A minibinder for a DUF1934 protein from Fervidibacillus

An arginine stands out at this site, a positive charge beside strands rich in methionine, leucine and aromatic side chains. It belongs to the target, a DUF1934 domain-containing protein from Fervidibacillus. Every structure and every effect on binding here comes from computation, with no experiment behind it.

Target sequence: MSNLGIPVKITLHTRMEQEGNIENMELILFGKFYEKGSTSYLIYDEIKEEGTVRTIVKYQKETLQIIRKGAVNMRLAFQREGKSGGSLQTNVGTFLLQTVTDSLKFHWDQKIKQGIIKINYQFFMEQMEVGYYQLSFTFKEAQLP

Starting binder, 63 residues: MTPKQRKAFRKFLRRKRKKLKSGFPPEDFTEDDLEEARRILNPGYNEAMGYDDEDDEDDEDDE

Computed backbone of the complex, before any changes:
Amino acid sequence: MSNLGIPVKITLHTRMEQEGNIENMELILFGKFYEKGSTSYLIYDEIKEEGTVRTIVKYQKETLQIIRKGAVNMRLAFQREGKSGGSLQTNVGTFLLQTVTDSLKFHWDQKIKQGIIKINYQFFMEQMEVGYYQLSFTFKEAQLP
Amino acid sequence: MTPKQRKAFRKFLRRKRKKLKSGFPPEDFTEDDLEEARRILNPGYNEAMGYDDEDDEDDEDDE
């Protein structure tokens, strides 16, 4: 991680709708936020049973990428009111992913050291619709535990 | 993807109702689920199932 990063506490919330089924989950995570040029980064690690997963959320020019590396190898991209793609690499090959984004919000307030990312999108796997997702990161400067 | 593969994959997705574990949709499939998905998406799927490649009728949900 860059030593320019601000340590942050992150609340990740996801709501999924699939054929009338609604699921929610929430995670509290700790990581870093930093900006380099016109690009913003939110980075955190998760220690899972199958190993560590690093997540990189990259925002630039009205687009957002989520890259998850380690025990999971996945990427998703989102473009404001647009279509984008991604991939999931597995032991049985790579699956192509697609997103159709309804709304994409990114804001970082440098004065209070708080930020928000909200993405509402339709998710596709191999061009077939899986469900509708509302993804939210809220993060604020914090002392890491 | 052929029309028959598309129909089979759609049925697969409907059967695999998801519970959120990671907050990221593709990671909630199990390894067994992904193996099944790969089998359906294999370029030889129609041959393995005995489908005629010239059958391109627009079949509507004929469960």

The binder's first helix lies against target Met128 and Val130, the following loop runs across the strands to that arginine, Arg68, and the second helix covers target Phe95. Each mutant is made from the incumbent, the best binder so far, and its replacements are kept only if it does better.

Where Gly23Ile/Phe24Gln is made, predicted affinity falls steeply. The mutant cannot be placed reliably, so only the old contacts guide us. Binder Gly23 makes a backbone hydrogen bond to target Thr14, and Phe24 rests on target Leu12, Ile66, Arg68 and Met74. Isoleucine may strain the loop, while glutamine puts a polar group in largely greasy surroundings.

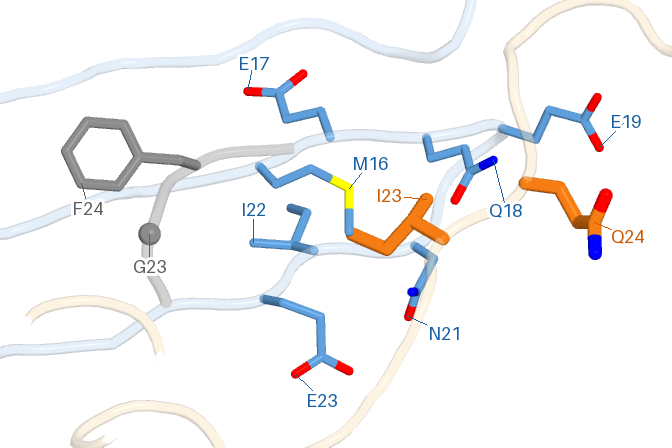
Gly23Ile/Phe24Gln overlaid on the earlier pose near target Met16, Gln18 and Glu23, with old side chains gray, new ones orange and target residues blue. Each close-up shows one of several predicted models, with close polar atoms joined by dashes; only those that persist from model to model count as bonds in the text.

When Leu13Met/Phe24Tyr/Ala37Leu is applied, modelled binding stays about the same. The tyrosine hydrogen-bonds to target Tyr44, the leucine reaches target Met125, and the methionine trades target Met128 for Gln18. Binder Gly23 loses its bond to target Thr14, so gains and losses may cancel.

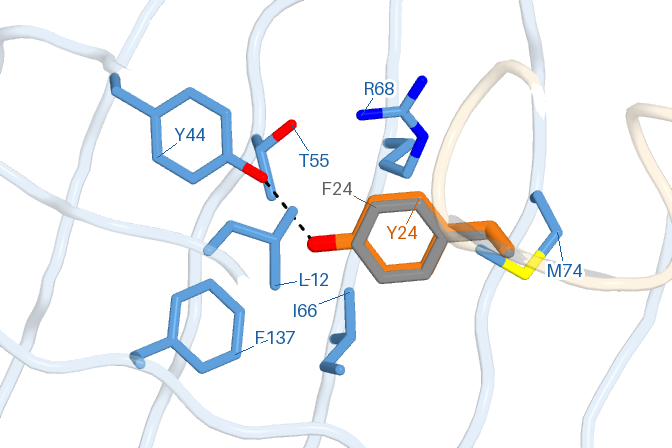
Phe24Tyr among target Tyr44, Ile66, Arg68 and Met74.

Leu13His/Ser22Leu/Arg38Lys is predicted to lower affinity sharply, and no trustworthy complex emerges. Binder Arg38 had bonded to the backbone of target Val92 and Thr94, a bridge lysine may struggle to make. Histidine also replaces a greasy contact with target Met128 and Val130, and leucine adds bulk near target Arg68, so the cause is unresolved.

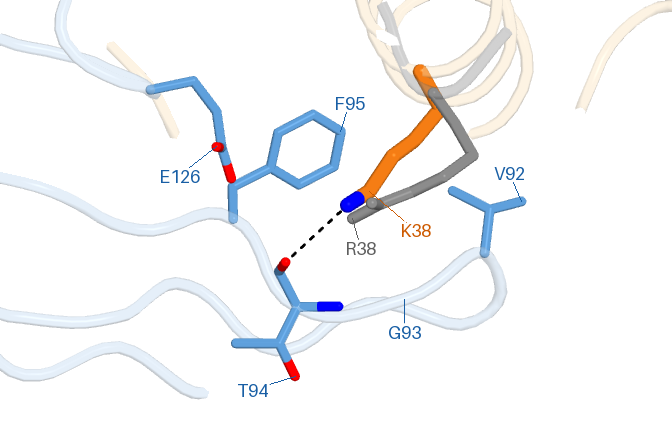
Arg38Lys beside target Val92, Thr94 and Phe95.

With Leu20Ile/Pro25Ile, the binder is expected to bind less tightly. Binder Leu20 spans target Thr14, Met16, Glu23, Asn24 and Met25, whereas isoleucine reaches only Met16 and Val130. Binder Ile25 keeps the proline's aromatic partners, but the Gly23 hydrogen bond goes. Branching close to the backbone may distort this loop.

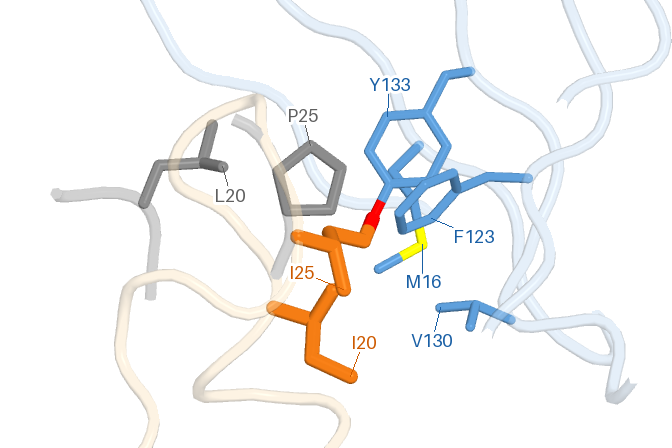
Leu20Ile/Pro25Ile near target Met16, Phe123, Val130 and Tyr133, with the old binder overlaid on the new pose.

Where Glu35Ala/Arg38Gln is made, computed affinity is essentially preserved. Binder position 35 only grazes target Val92 either way. The glutamine gives up arginine's backbone bonds but still lies against target Val92 and Phe95, suggesting that those bonds are dispensable here.

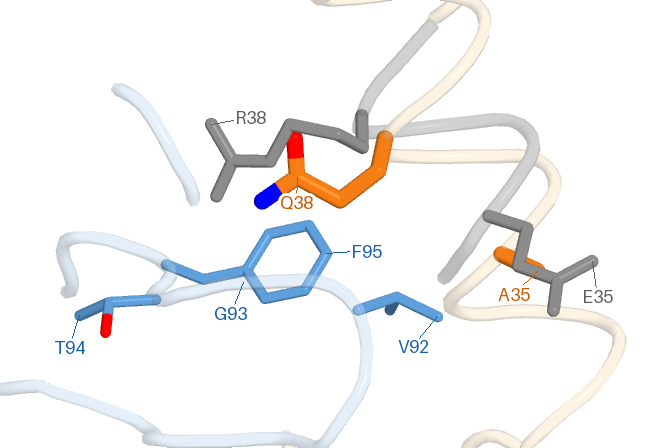
Glu35Ala/Arg38Gln beside target Val92 and Phe95.

When Lys18Gly/Pro25Val/Ile40Leu is applied, predicted binding holds roughly level. Valine sits on target Phe123 and Tyr133 as proline did, so a small hydrophobic side chain seems sufficient. Binder positions 18 and 40 have little or no contact to lose.

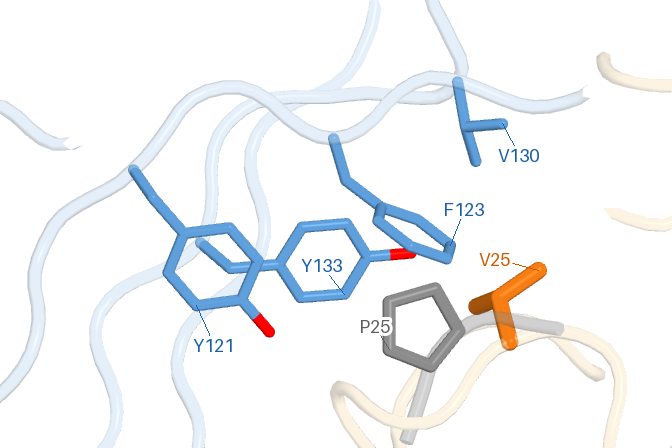
Pro25Val against target Phe123 and Tyr133.

Glu27Ser/Glu35Ala is predicted to enhance affinity and becomes the incumbent. Binder Glu27 had a salt bridge to target Arg68, which serine replaces with a hydrogen bond. Elsewhere, binder Arg17 gains target Gln18 and Glu23, and Leu20 shifts toward target Val130. A small neutral partner may be cheaper to bury against the arginine, although the alanine, still peripheral, could also contribute.

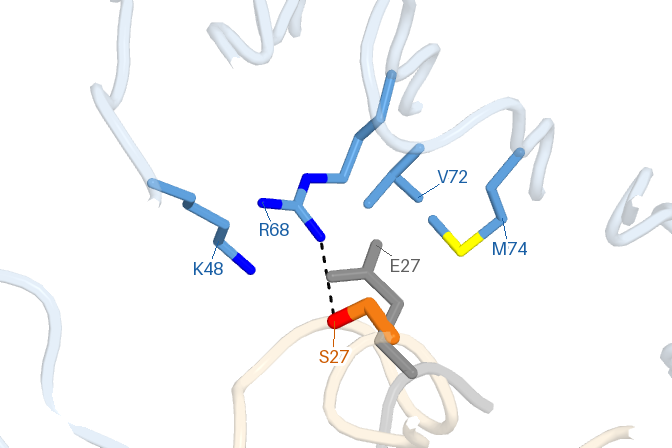
Glu27Ser near target Lys48, Arg68 and Val72.

With Leu13His/Arg14Lys, the binder is expected to hold less tightly. Histidine stays on target Val130, but the backbone bond from binder position 13 to target Gln18 disappears, and lysine fails to keep arginine's salt bridge to target Glu19. Either loss could loosen the first helix.

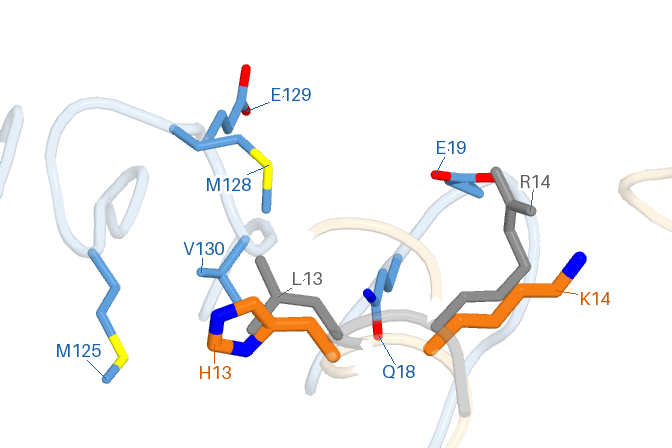
Leu13His/Arg14Lys near target Gln18, Glu19 and Val130.

Where Ser27Glu/Leu34Phe is made, predicted affinity drops. The salt bridge to target Arg68 returns, and phenylalanine adds target Leu88 to leucine's partners, Thr90 and Phe95. Extra contacts evidently need not help. The result fits a preference for serine at binder position 27, crowding at 34, or both.

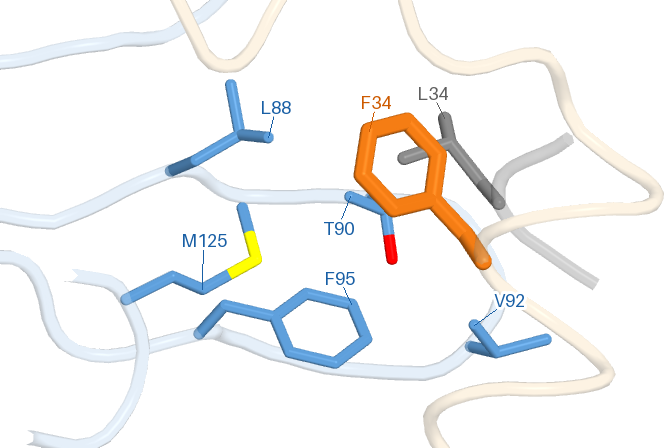
Leu34Phe among target Leu88, Thr90 and Phe95.

When Arg6Tyr/Leu34Phe/Arg38Leu is applied, modelled binding weakens. Tyrosine keeps the contact with target Met128, and phenylalanine again reaches target Leu88. Binder Leu38 covers target Val92, Gly93 and Phe95, but its side chain cannot hydrogen-bond. Since glutamine was tolerated there without those bonds, I suspect the ring at 34, though it is never tested alone.

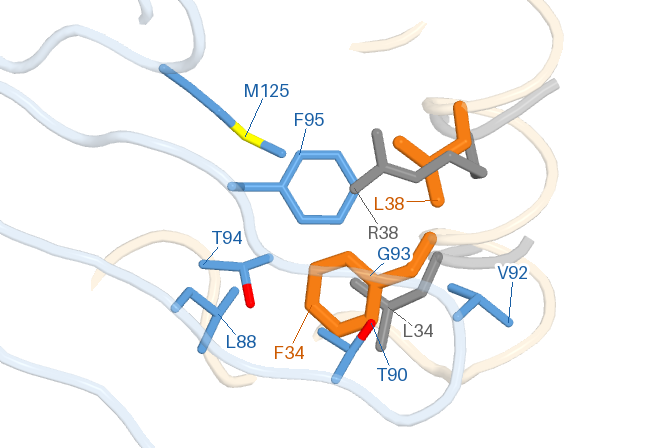
Leu34Phe/Arg38Leu near target Leu88, Val92 and Phe95.

Lys4Arg/Leu20Met/Pro26Leu is computed to raise affinity, and all three replacements carry forward. Methionine leaves target Val130 and Tyr133 to lie across Thr14, Met16, Glu23 and Met25, where its flexible, unbranched chain plausibly fits well. Binder Leu26 keeps proline's contacts with target Leu88, Phe123 and Met125, perhaps filling the space better, while Arg4 has no lasting contact. The credit cannot be divided.

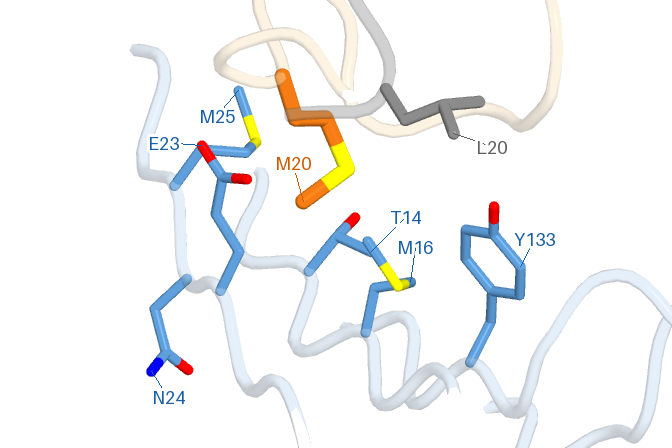
Leu20Met near target Thr14, Met16, Glu23 and Met25, with the old binder overlaid on the new pose.

With Leu13Asn/Arg14Asn/Phe24Met, looser binding is expected. Binder Asn13 hydrogen-bonds to target Gln18 and the Val130 backbone, but Asn14 loses the salt bridge to target Glu19. The methionine gains target Leu12 and gives up Phe137. The new polar bonds apparently cannot repay the lost charge pair or hydrophobic bulk.

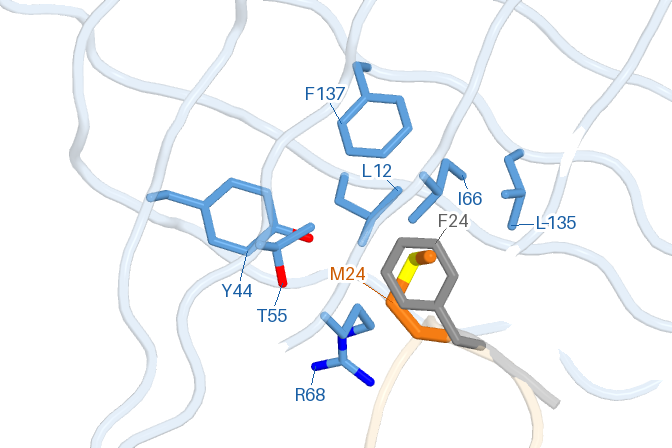
Phe24Met among target Leu12, Ile66, Arg68, Leu135 and Phe137.

Where Met1Ser/Lys18Ser is made, predicted affinity climbs, giving a new incumbent. The serines themselves explain little: binder Ser1 still touches target Met128, and Ser18 merely brushes target Glu23. The benefit may be indirect, since binder Arg17 now settles against target Glu23 and binder Asp28 forms a salt bridge with target Lys48.

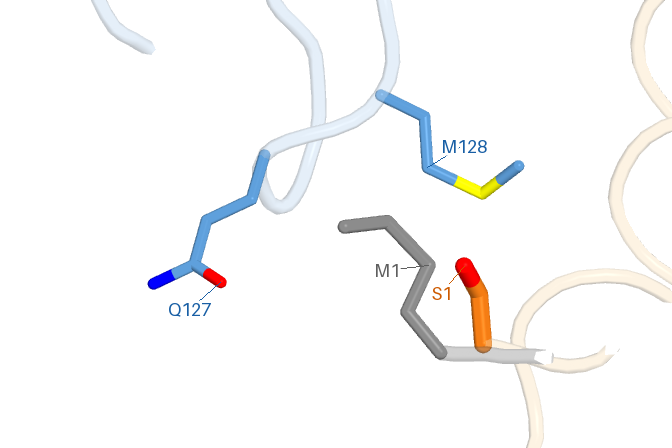
Met1Ser beside target Gln127 and Met128.

When Arg17Leu/Leu26Arg is applied, binding is predicted to weaken drastically, leaving no dependable bound arrangement. Leucine cannot reproduce the hydrogen bond from binder Arg17 to target Gln18, and the new arginine would bring a charge among target Leu88, Phe123 and Met125. Both look like chemical mismatches.

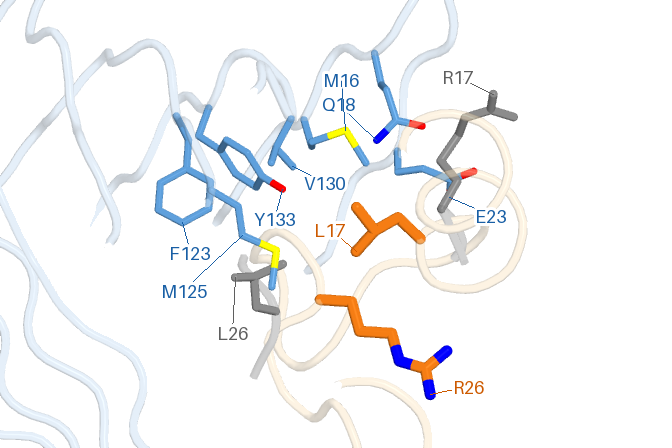
Arg17Leu/Leu26Arg overlaid on the earlier pose near target Gln18, Glu23, Phe123 and Met125.

Lys16Met/Ser18Lys/Asn42Ser is predicted to leave affinity about level. Binder Lys18 forms a salt bridge with target Glu23, perhaps too exposed to water to be worth much. The other two positions stay off the interface.

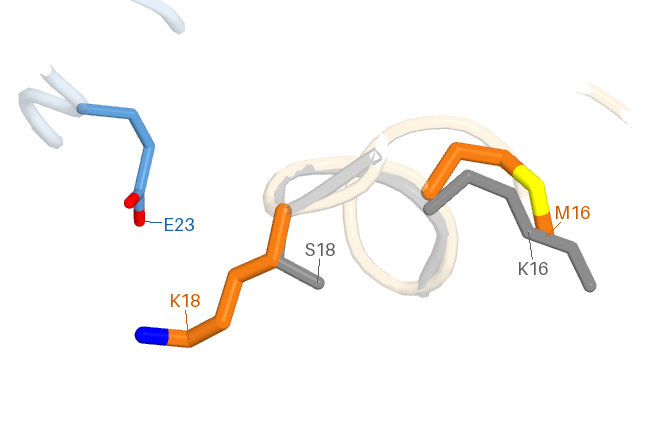
Lys16Met/Ser18Lys with target Glu23.

With Lys7Arg/Asn46Asp, the binder is expected to bind about as tightly. These positions, in its first and third helices, make no persistent target contact before or after, which probably explains the indifference.

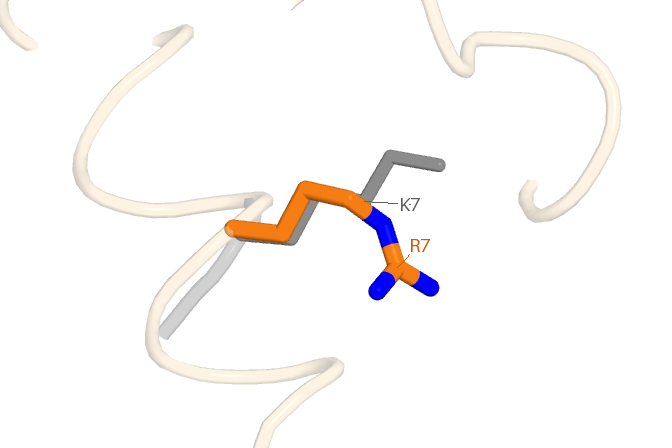
Lys7Arg, with no target residue near enough to draw.

Where Lys11Arg/Lys16Met/Ser18Lys is made, computed affinity is little changed. Binder positions 11 and 16 remain unengaged, and Lys18 now only skims target Glu23, suggesting that its earlier salt bridge is fragile.

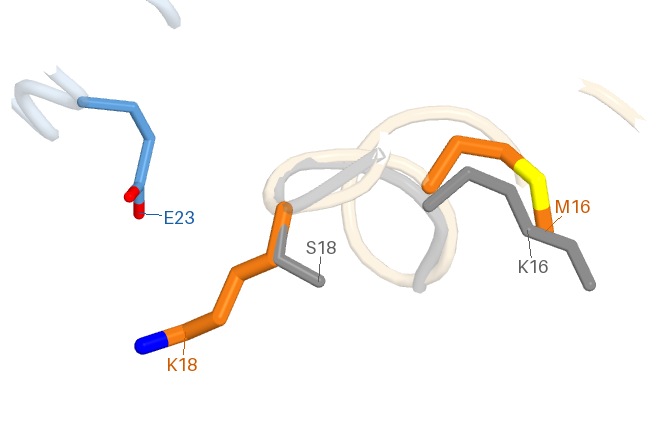
Lys16Met/Ser18Lys near target Glu23.

When Arg17Ser/Leu34Tyr is applied, modelled binding weakens. Serine hydrogen-bonds to target Asn21 but lacks arginine's reach to Met16, Gln18 and Glu23. Tyrosine adds target Leu88, while binder Glu31 loses its hydrogen bond to target Asn91. Once again a ring at binder position 34 accompanies a decline.

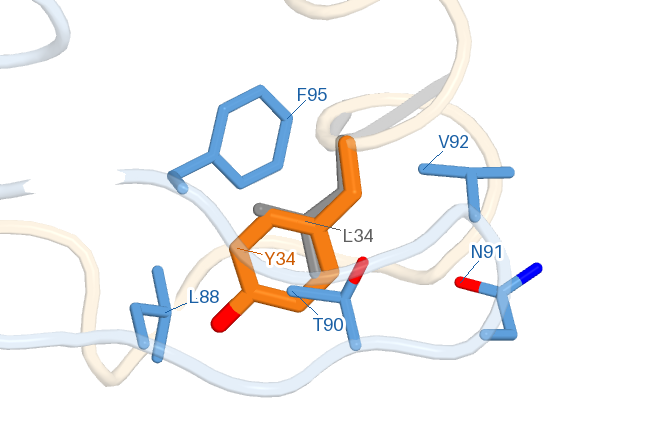
Leu34Tyr among target Leu88, Thr90, Asn91 and Phe95.

Met20Ile/Leu34Gly/Arg38Leu is predicted to lower affinity greatly. Glycine all but abandons leucine's packing against target Thr90 and Phe95, and may destabilize the second helix. Binder Leu38 forfeits the bonds to the target backbone, and Ile20 loses target Glu23. These losses probably compound one another.

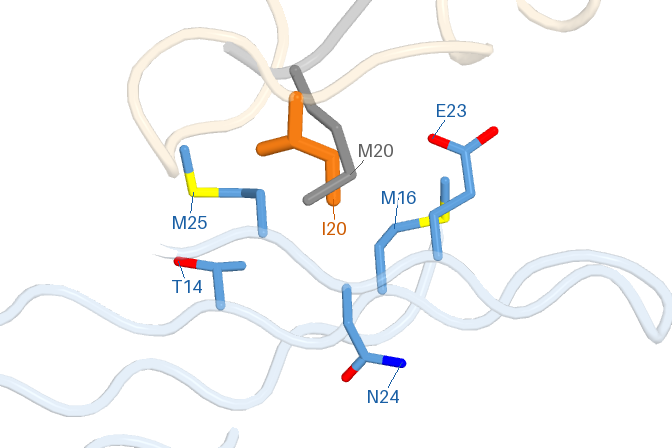
Met20Ile against target Thr14, Met16, Glu23 and Met25.

The best design overall carries Met1Ser/Lys4Arg/Lys18Ser/Leu20Met/Pro26Leu/Glu27Ser/Glu35Ala. It is predicted to bind far better than the starting binder, and its interface is modelled with confidence.

Final sequence: STPRQRKAFRKFLRRKRSKMKSGFPLSDFTEDDLAEARRILNPGYNEAMGYDDEDDEDDEDDE

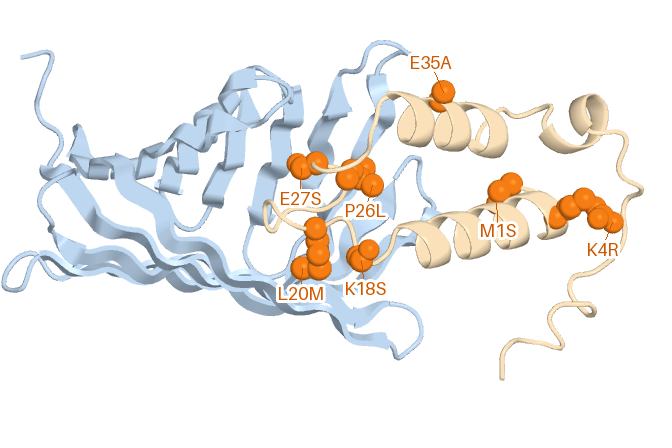
The final complex, with the target pale blue, the binder pale orange and side chains that differ from the start as orange spheres.

What the predictions favor, bearing in mind that no replacement was tried alone, is a hydrophobic binder loop with polar edges. It has methionine at 20 over target Met16 and Met25, glycine at 23 beside target Thr14, an aromatic ring at 24 against target Ile66 and Arg68, and proline or valine at 25 and leucine at 26 around target Phe123. At the edges, binder Ser27 meets target Arg68, Asp28 pairs with target Lys48, and Arg17 reaches target Gln18.

In the binder's helices, the favored design keeps Phe9 and Leu13 on target Val130, Arg14 paired with target Glu19, and Leu34 and Leu41 on target Phe95, with arginine at 38, where glutamine also seems tolerated. Swaps away from the interface generally offer little. The binder changes to avoid are those that travel with predicted losses: isoleucine at 20 or 23, glutamine or methionine at 24, charge at 26, polar residues at 13, removal of arginine at 14 or 17, lysine or leucine at 38, and either glycine or an aromatic ring at 34.